Reshaping an antibody interface against bovine ABR

A loop lysine stood out on bovine active breakpoint cluster region-related protein (ABR), held between two acidic side chains and two tyrosines of the starting antibody Fv. Every structure and binding outcome here was computed, and none was measured.

Target sequence: VKISVVTKRERSKVPYIVRQCVEEVEKRGIEEVGIYRISGVATDIQALKAVFDANNKDILLMLSDMDINAIAGTLKLYFRELPEPLLTDRLYPAFMEGIALSDPAAKENCMMHLLRSLPDPNLITFLFLLEHLKRVAEKEPVNKMSLHNLATVFGPTLLRPSEVESKAHLTSAADIWSHDVMAQVQVLLYYLQHPPISF

Starting design: VH: EVQLVQSGGGLVKPGGSLRLSCAASGFTFSDYYMNWVRQAPGKGLEWVSYISYSGDYTYYADSVKGRFTISRDNAKNSLYLQMNSLRAEDTAVYYCARELYGSGYYDAFDIWGQGTMVTVSS VL: DIQMTQSPSSVSASIGDRVTITCRASQSISSYLNWYQQKPGKAPKLLIYAASSLQSGVPSRFSGSGSGTYFTLTISSLQAEDFAVYFCQQYYSTPYTFGGGTKVDIK

The predicted pose of the binder on its target:
Amino acid sequence: VKISVVTKRERSKVPYIVRQCVEEVEKRGIEEVGIYRISGVATDIQALKAVFDANNKDILLMLSDMDINAIAGTLKLYFRELPEPLLTDRLYPAFMEGIALSDPAAKENCMMHLLRSLPDPNLITFLFLLEHLKRVAEKEPVNKMSLHNLATVFGPTLLRPSEVESKAHLTSAADIWSHDVMAQVQVLLYYLQHPPISF
Amino acid sequence: EVQLVQSGGGLVKPGGSLRLSCAASGFTFSDYYMNWVRQAPGKGLEWVSYISYSGDYTYYADSVKGRFTISRDNAKNSLYLQMNSLRAEDTAVYYCARELYGSGYYDAFDIWGQGTMVTVSS
Amino acid sequence: DIQMTQSPSSVSASIGDRVTITCRASQSISSYLNWYQQKPGKAPKLLIYAASSLQSGVPSRFSGSGSGTYFTLTISSLQAEDFAVYFCQQYYSTPYTFGGGTKVDIK
């Protein structure tokens, strides 16, 4: 389900699943070594996702008792399963071109303009996630998650080509470091290092 | 200096219309969701409406839905509230307010206009 | 709609006193609660967001706590400029709703 549909249905600006998972990670996962990098148990992730999908009144109790890596995994799963990536497949070529610009002033102008081209629900949700990831990275001495580590986890998740373009998918280890994957990581890393000034 | 300067209030008869304006300065207006909040004399605060960055997404309290229209002109750094079919219970001071971070994460109103009085009476 | 109930409706206290104001939500709102101060004839001023985060420029004598359905605002040492009405506000979902307010008078 598209983010714009979810936020309208929930009468909120950011999807409830995103808000709740982030809040729990902020509460008890900020010092967890390898948070977002370490996989939670798949059955826990699916169970939590199902409880959110059903809007069960016991969500808060389940969140408080669940392994934090499963909660982090649920957030990643939500973004990966969106019918369109958070940064949209429509803007994918523009993000790839923008991150390749060599002039720092031109790059900044382009990258910030691209954010403003997102639908408003996508933009506000991305800014929400970005601020959270910055706070996680501030605790790197404890949790061992640098900005680059977080960009590696979330870059390809948030920014990916359309299904038509993704049919050229390669499965070797070298494909993880292909030009497109490296650029996807660099896009998110750019925003983590150069956050929009006028939040 | 960050500020919101309001105008457009006054006295109007029931069934009438008014348009409130809120002019922003000192910040990049288009980076923020904007809100209207009202306060009847001697009463508490009531949220009225908000509008997204582009203006494409608007939401209203049930008490005003269908009668009030929020809008923005990002080129003019201005927020508006068109109030139609006014009723006595719409009598209040109306505030425009900026959202903290320009996002929905906190939905906290960090900068407020000075308030504009709207009086609806026969 | 989510109803916010504040207590007490008013309190009289001396400079230096610790003042605690409570806010209850009709359903869980997680930590999606803000606190505002309003002086007569003035617009509200944001004090606390996200239940416990202090807004920039707000004195450290103000603090917030709570989650779920029960929240508090505490003024650790009341000052002369703290005469005002205090409001809580939920942002869990629209319509955003405010508590009825707590008036703080200094003896």

With each chain numbered sequentially, that lysine was target Lys13, salt-bridged to heavy-chain Glu99 and Asp107. Heavy-chain Ser52, Tyr53 and Ser54 hydrogen-bonded to target Asp120, while the light chain met target Arg19, Gln20 and Glu23. Each round was compared with the reference, the best design so far.

Round 1 made the heavy-chain changes Tyr101→Ser and Gly102→Leu in the CDR-H3 loop. The tyrosine had rested on target Phe199, which the glycine only grazed. The design ranked far higher and became the reference. Ser101 made no lasting contact, while Leu102 lay against target Leu127. Added hydrophobic contact, removal of a bulky ring, or both may have helped.

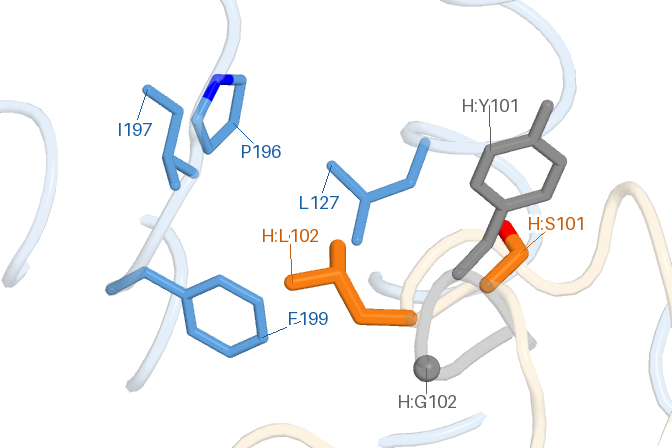
Heavy-chain Tyr101→Ser and Gly102→Leu near target Leu127 and Phe199, with old side chains gray, new ones orange and target residues blue. The close-ups each come from a single predicted structure, whose polar contacts are dashed; the text follows the consensus of the predictions, so the two can differ.

Round 2 introduced heavy-chain Leu100→Asp, Ser101→Phe and Leu102→Trp. Of these, only Leu102 had held a steady contact, with target Leu127. Predicted affinity was far lower. No reliable pose emerged, so crowding by the two aromatic side chains was only a guess.

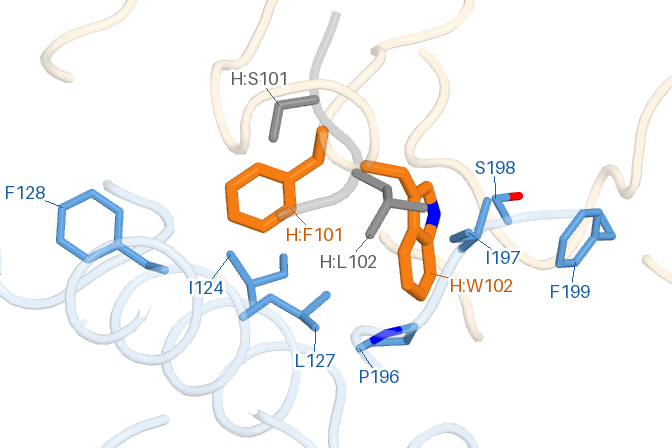
Heavy-chain Ser101→Phe and Leu102→Trp near target Leu127 and Phe199.

Round 3 combined heavy-chain Asp31→Ser in CDR-H1, Tyr59→Asp in CDR-H2 and Ser101→Val. Asp31 had engaged target Arg116, Ser198 and Phe199, and Tyr59 had leaned on target Lys8 and Arg11. The design probably ranked lower and was set aside. Ser31 bonded to the backbone of target Phe199, Asp59 paired with target Arg11, and Val101 found no partner. With one salt bridge exchanged for another, the contacts gave no clear explanation.

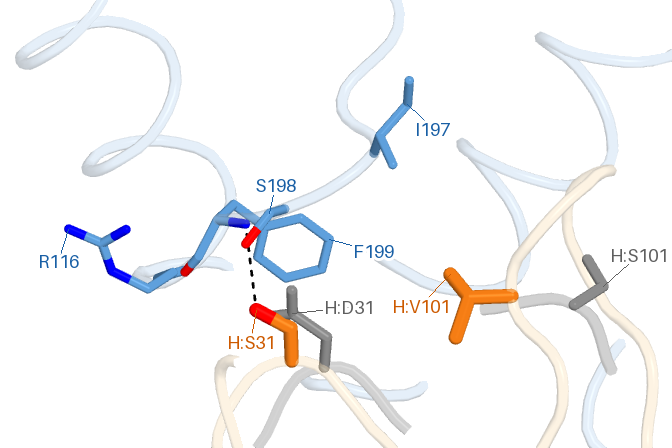
Heavy-chain Asp31→Ser and Ser101→Val near target Arg116 and Phe199.

In round 4, heavy-chain Tyr59→Asp and Ser101→Val accompanied Tyr106→Arg, replacing a hydrogen-bond partner of target Arg135. The combination was expected to hurt. Arg106 formed a salt bridge with target Glu131, but the pose shifted, separating heavy-chain Tyr50 and Tyr53 from target Lys13 and Leu123. New charge pairs apparently did not repay the lost packing.

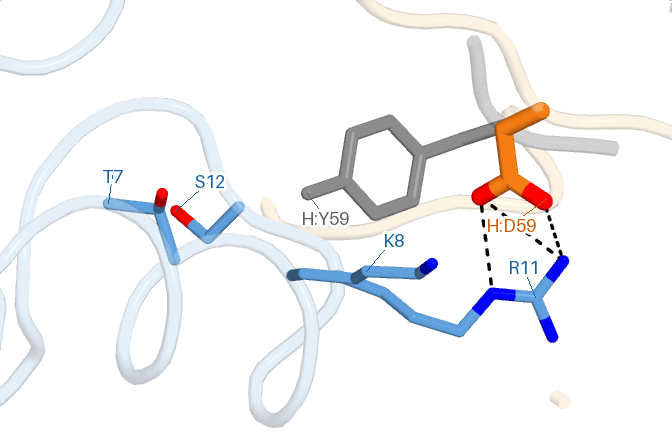
Heavy-chain Tyr59→Asp beside target Lys8 and Arg11.

Round 5 joined heavy-chain Tyr59→Asp and Ser101→Val with Gly104→Asn, where the glycine had brushed target Ile124 and Phe128. This was predicted to be severely damaging. Asn104 hydrogen-bonded to target Arg135, yet heavy-chain Ser103 came away from target Leu127. Glycine permits turns that other residues resist, so the loop may have been strained.

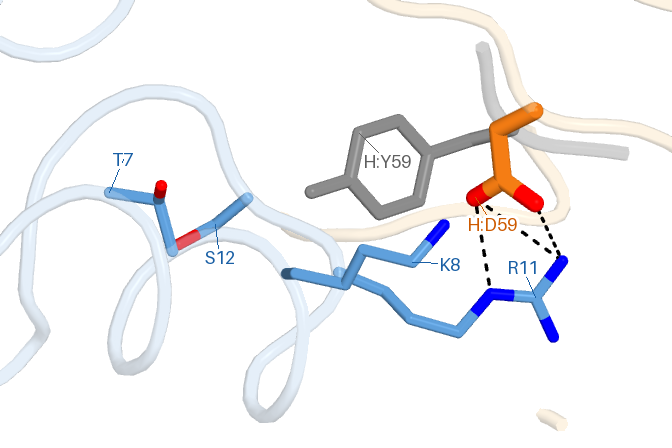
Heavy-chain Tyr59→Asp with target Lys8, Arg11 and Ser12.

Round 6 brought heavy-chain Ser54→Arg, Asp56→Ser, Tyr59→Asp and Leu102→Pro. Ser54 had bonded to target Asp120, Asp56 had skimmed it, and the other two had rested on target Arg11 and Leu127, respectively. The design ranked slightly higher and became the reference. Arg54 formed a salt bridge and Ser56 a hydrogen bond with target Asp120, Asp59 paired with target Arg11, and Pro102 met target Ile197. Better charge matching plausibly contributed, though no change was isolated.

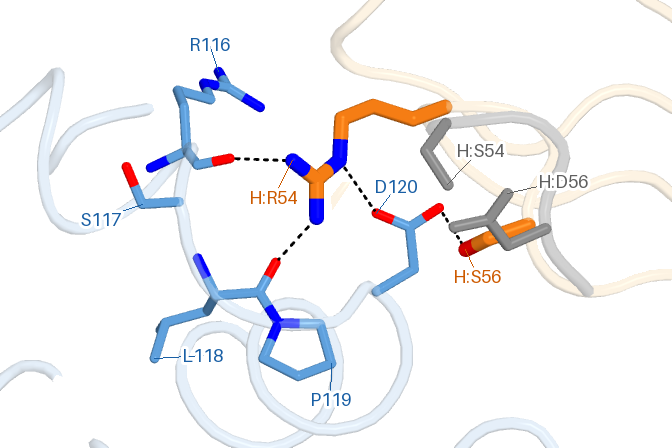
Heavy-chain Ser54→Arg and Asp56→Ser near target Arg116 and Asp120.

Round 7 tested heavy-chain Ser101→Val, Pro102→Leu and Gly104→Ala. The serine had been free, the proline had touched target Ile197, and the glycine backbone had bonded to target Arg19. Predicted affinity was lower. Val101 reached target Lys13 and Ile124, and Ala104 met target Phe128, but Leu102 made only glancing contacts and the backbone bond at position 104 disappeared. Loop shape may have mattered more than added hydrophobic surface.

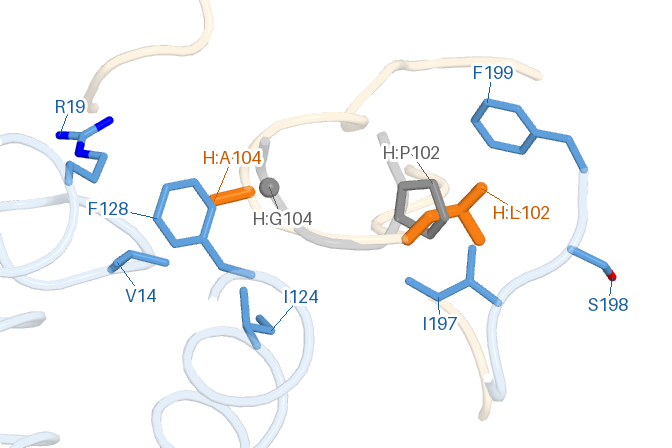
Heavy-chain Pro102→Leu and Gly104→Ala near target Arg19, Phe128 and Ile197.

Round 8 made one change, heavy-chain Ser103→Ile. The serine had sat against target Leu127 and hydrogen-bonded to target Glu131. The variant was expected to be a far weaker binder. Isoleucine lay instead on target Pro196 and Ile197, and the pose moved. A branched side chain without a hydroxyl probably could neither fit the original niche nor satisfy the glutamate.

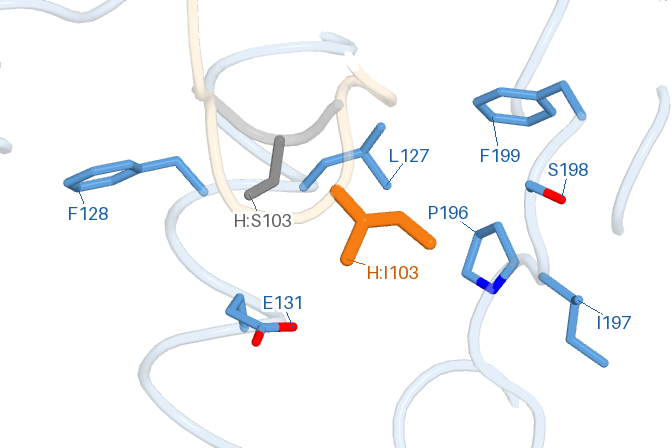
Heavy-chain Ser103→Ile near target Leu127, Glu131 and Ile197.

Round 9 combined heavy-chain Asp31→Ser, Arg54→Ser and Asp107→Glu, whose old side chains had formed salt bridges with target Arg116, Asp120 and Lys13, respectively. The set was predicted to be slightly advantageous and gave the new reference. Ser54 still hydrogen-bonded to target Asp120, and Glu107 kept the lysine bridge. Ser31 engaged target Phe199, as did heavy-chain Tyr53, while heavy-chain Thr28 reached target Ser198. A closer fit around the target's C-terminal end may have offset two lost salt bridges.

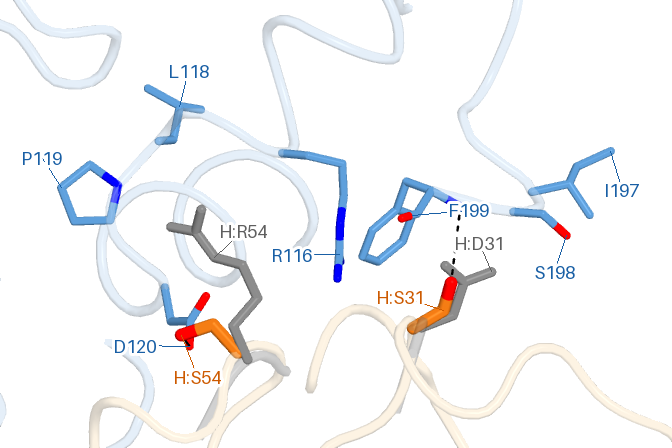
Heavy-chain Arg54→Ser and Asp31→Ser near target Arg116, Asp120 and Phe199.

Round 10 tried heavy-chain Ser54→Arg, Ser101→Val and Glu107→Asp. Ser54 had bonded to target Asp120 and Glu107 to target Lys13, while Ser101 had lacked a partner. The design ranked lower. Arg54 and Asp107 formed salt bridges with those same residues, and Val101 just grazed target Glu131. Heavy-chain Tyr57 lost its packing on target Asp120, but the contacts left the cause uncertain.

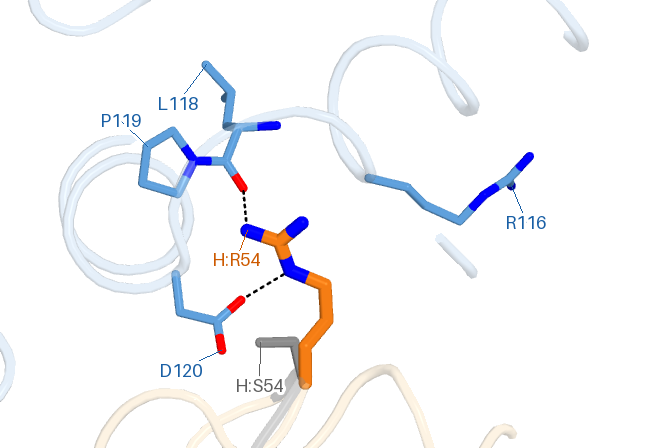
Heavy-chain Ser54→Arg beside target Leu118 and Asp120.

Round 11 paired heavy-chain Ser54→Arg and Ser101→Val with light-chain Ser31→Asn, at a CDR-L1 position in faint contact with target Glu23. Predicted affinity was slightly lower. The asparagine remained just as peripheral. Arg54 again paired with target Asp120 as heavy-chain Tyr57 withdrew, perhaps an unprofitable exchange.

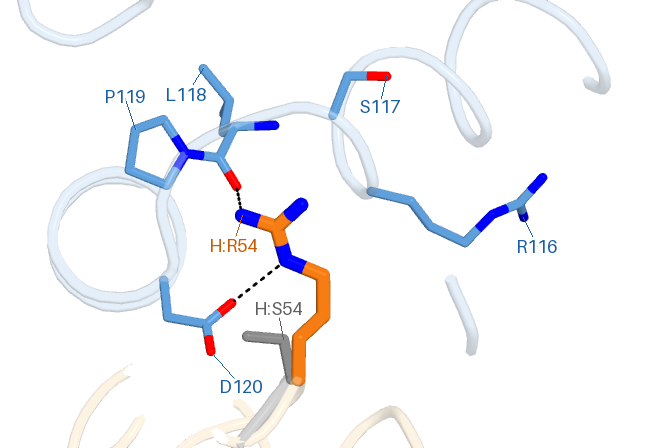
Heavy-chain Ser54→Arg near target Arg116, Leu118 and Asp120.

In round 12, heavy-chain Ser54→Arg and Ser101→Val came with Tyr105→Trp. The tyrosine had nestled among target Val22, Phe128, Glu131, His132 and Arg135 and hydrogen-bonded to target Glu26. The design ranked far lower. Of those partners, tryptophan kept only Phe128. Because the two accompanying changes had appeared in milder setbacks, a poor fit of the larger ring was the likeliest cause.

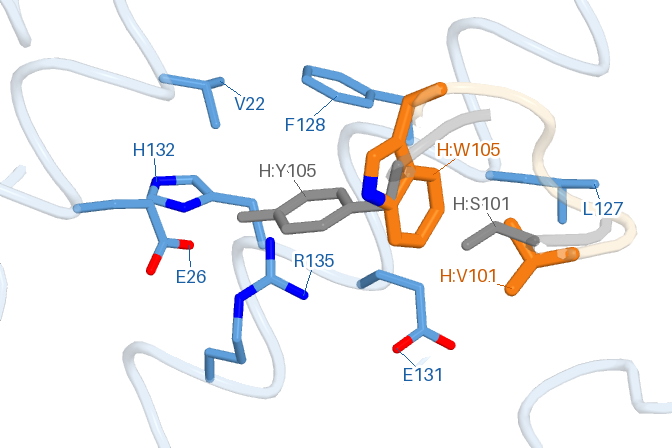
Heavy-chain Tyr105→Trp and Ser101→Val near target Glu26, Phe128 and His132.

Round 13 introduced heavy-chain Ser54→Arg, Thr58→Ile and Ser101→Thr. Only Ser54 had held a steady partner, target Asp120. The changes were expected to hurt slightly. Neither Ile58 nor Thr101 engaged the target, and the new salt bridge from Arg54 again coincided with lost packing by heavy-chain Tyr57, a possible source of the small cost.

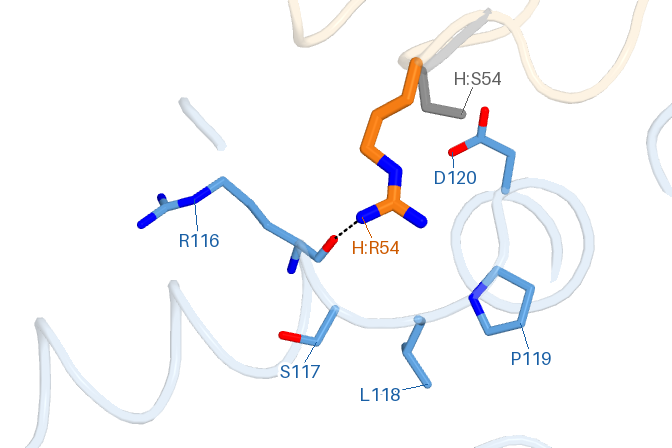
Heavy-chain Ser54→Arg alongside target Arg116 through Asp120.

Round 14 combined heavy-chain Ser54→Arg and Ser101→Val with Ser103→Thr, altering the partner of target Leu127 and Glu131. The result was expected to be a far weaker binder. Thr103 held no lasting contact, and heavy-chain Tyr105 slipped off target Glu131 and His132. Read alongside round 8, this suggested that even one extra methyl group was too much at position 103.

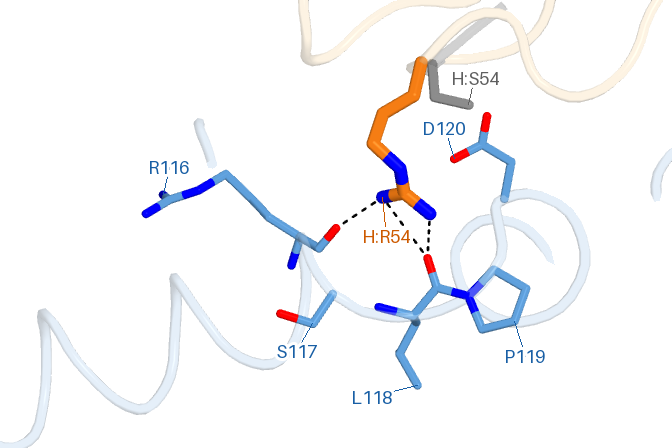
Heavy-chain Ser54→Arg with target Arg116, Leu118 and Asp120.

The round 9 design was the best overall and ranked far higher than the start. It carried heavy-chain Asp31→Ser, Asp56→Ser, Tyr59→Asp, Tyr101→Ser, Gly102→Pro and Asp107→Glu, with the light chain unchanged.

Final design: VH: EVQLVQSGGGLVKPGGSLRLSCAASGFTFSSYYMNWVRQAPGKGLEWVSYISYSGSYTDYADSVKGRFTISRDNAKNSLYLQMNSLRAEDTAVYYCARELSPSGYYEAFDIWGQGTMVTVSS VL: DIQMTQSPSSVSASIGDRVTITCRASQSISSYLNWYQQKPGKAPKLLIYAASSLQSGVPSRFSGSGSGTYFTLTISSLQAEDFAVYFCQQYYSTPYTFGGGTKVDIK

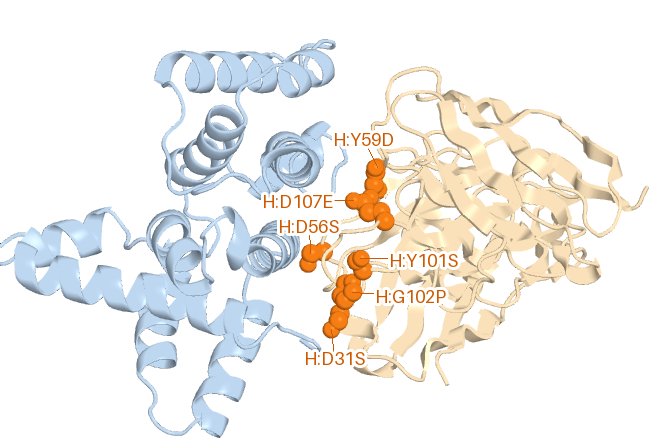
The final complex, with the target pale blue, the binder pale orange and side chains differing from the start as orange spheres.

The predictions favored acidic side chains facing the target's basic loop: heavy-chain Glu99 and Glu107 at target Lys13, and heavy-chain Asp59 and Asp62 at target Arg11. Target Asp120 suited neutral hydrogen-bond donors at heavy-chain positions 52 to 54, where Arg54 offered no consistent benefit. Heavy-chain Thr28 and Ser31 held the target's C-terminal end, while light-chain Ser30, Tyr32, Tyr91 and Tyr92 covered target Arg19, Gln20 and Glu23.

Against the target's helices, the predictions favored heavy-chain Ser103, small and polar, followed by a flexible Gly104 and the ring and hydroxyl of Tyr105. Enlarging these residues was the main thing to avoid, although only position 103 was tested alone. Every design that replaced heavy-chain Ser101 with something larger also appeared to rank lower, always alongside other changes. In these models, an added salt bridge or hydrophobic contact did not make up for unseating Ser103 or Tyr105.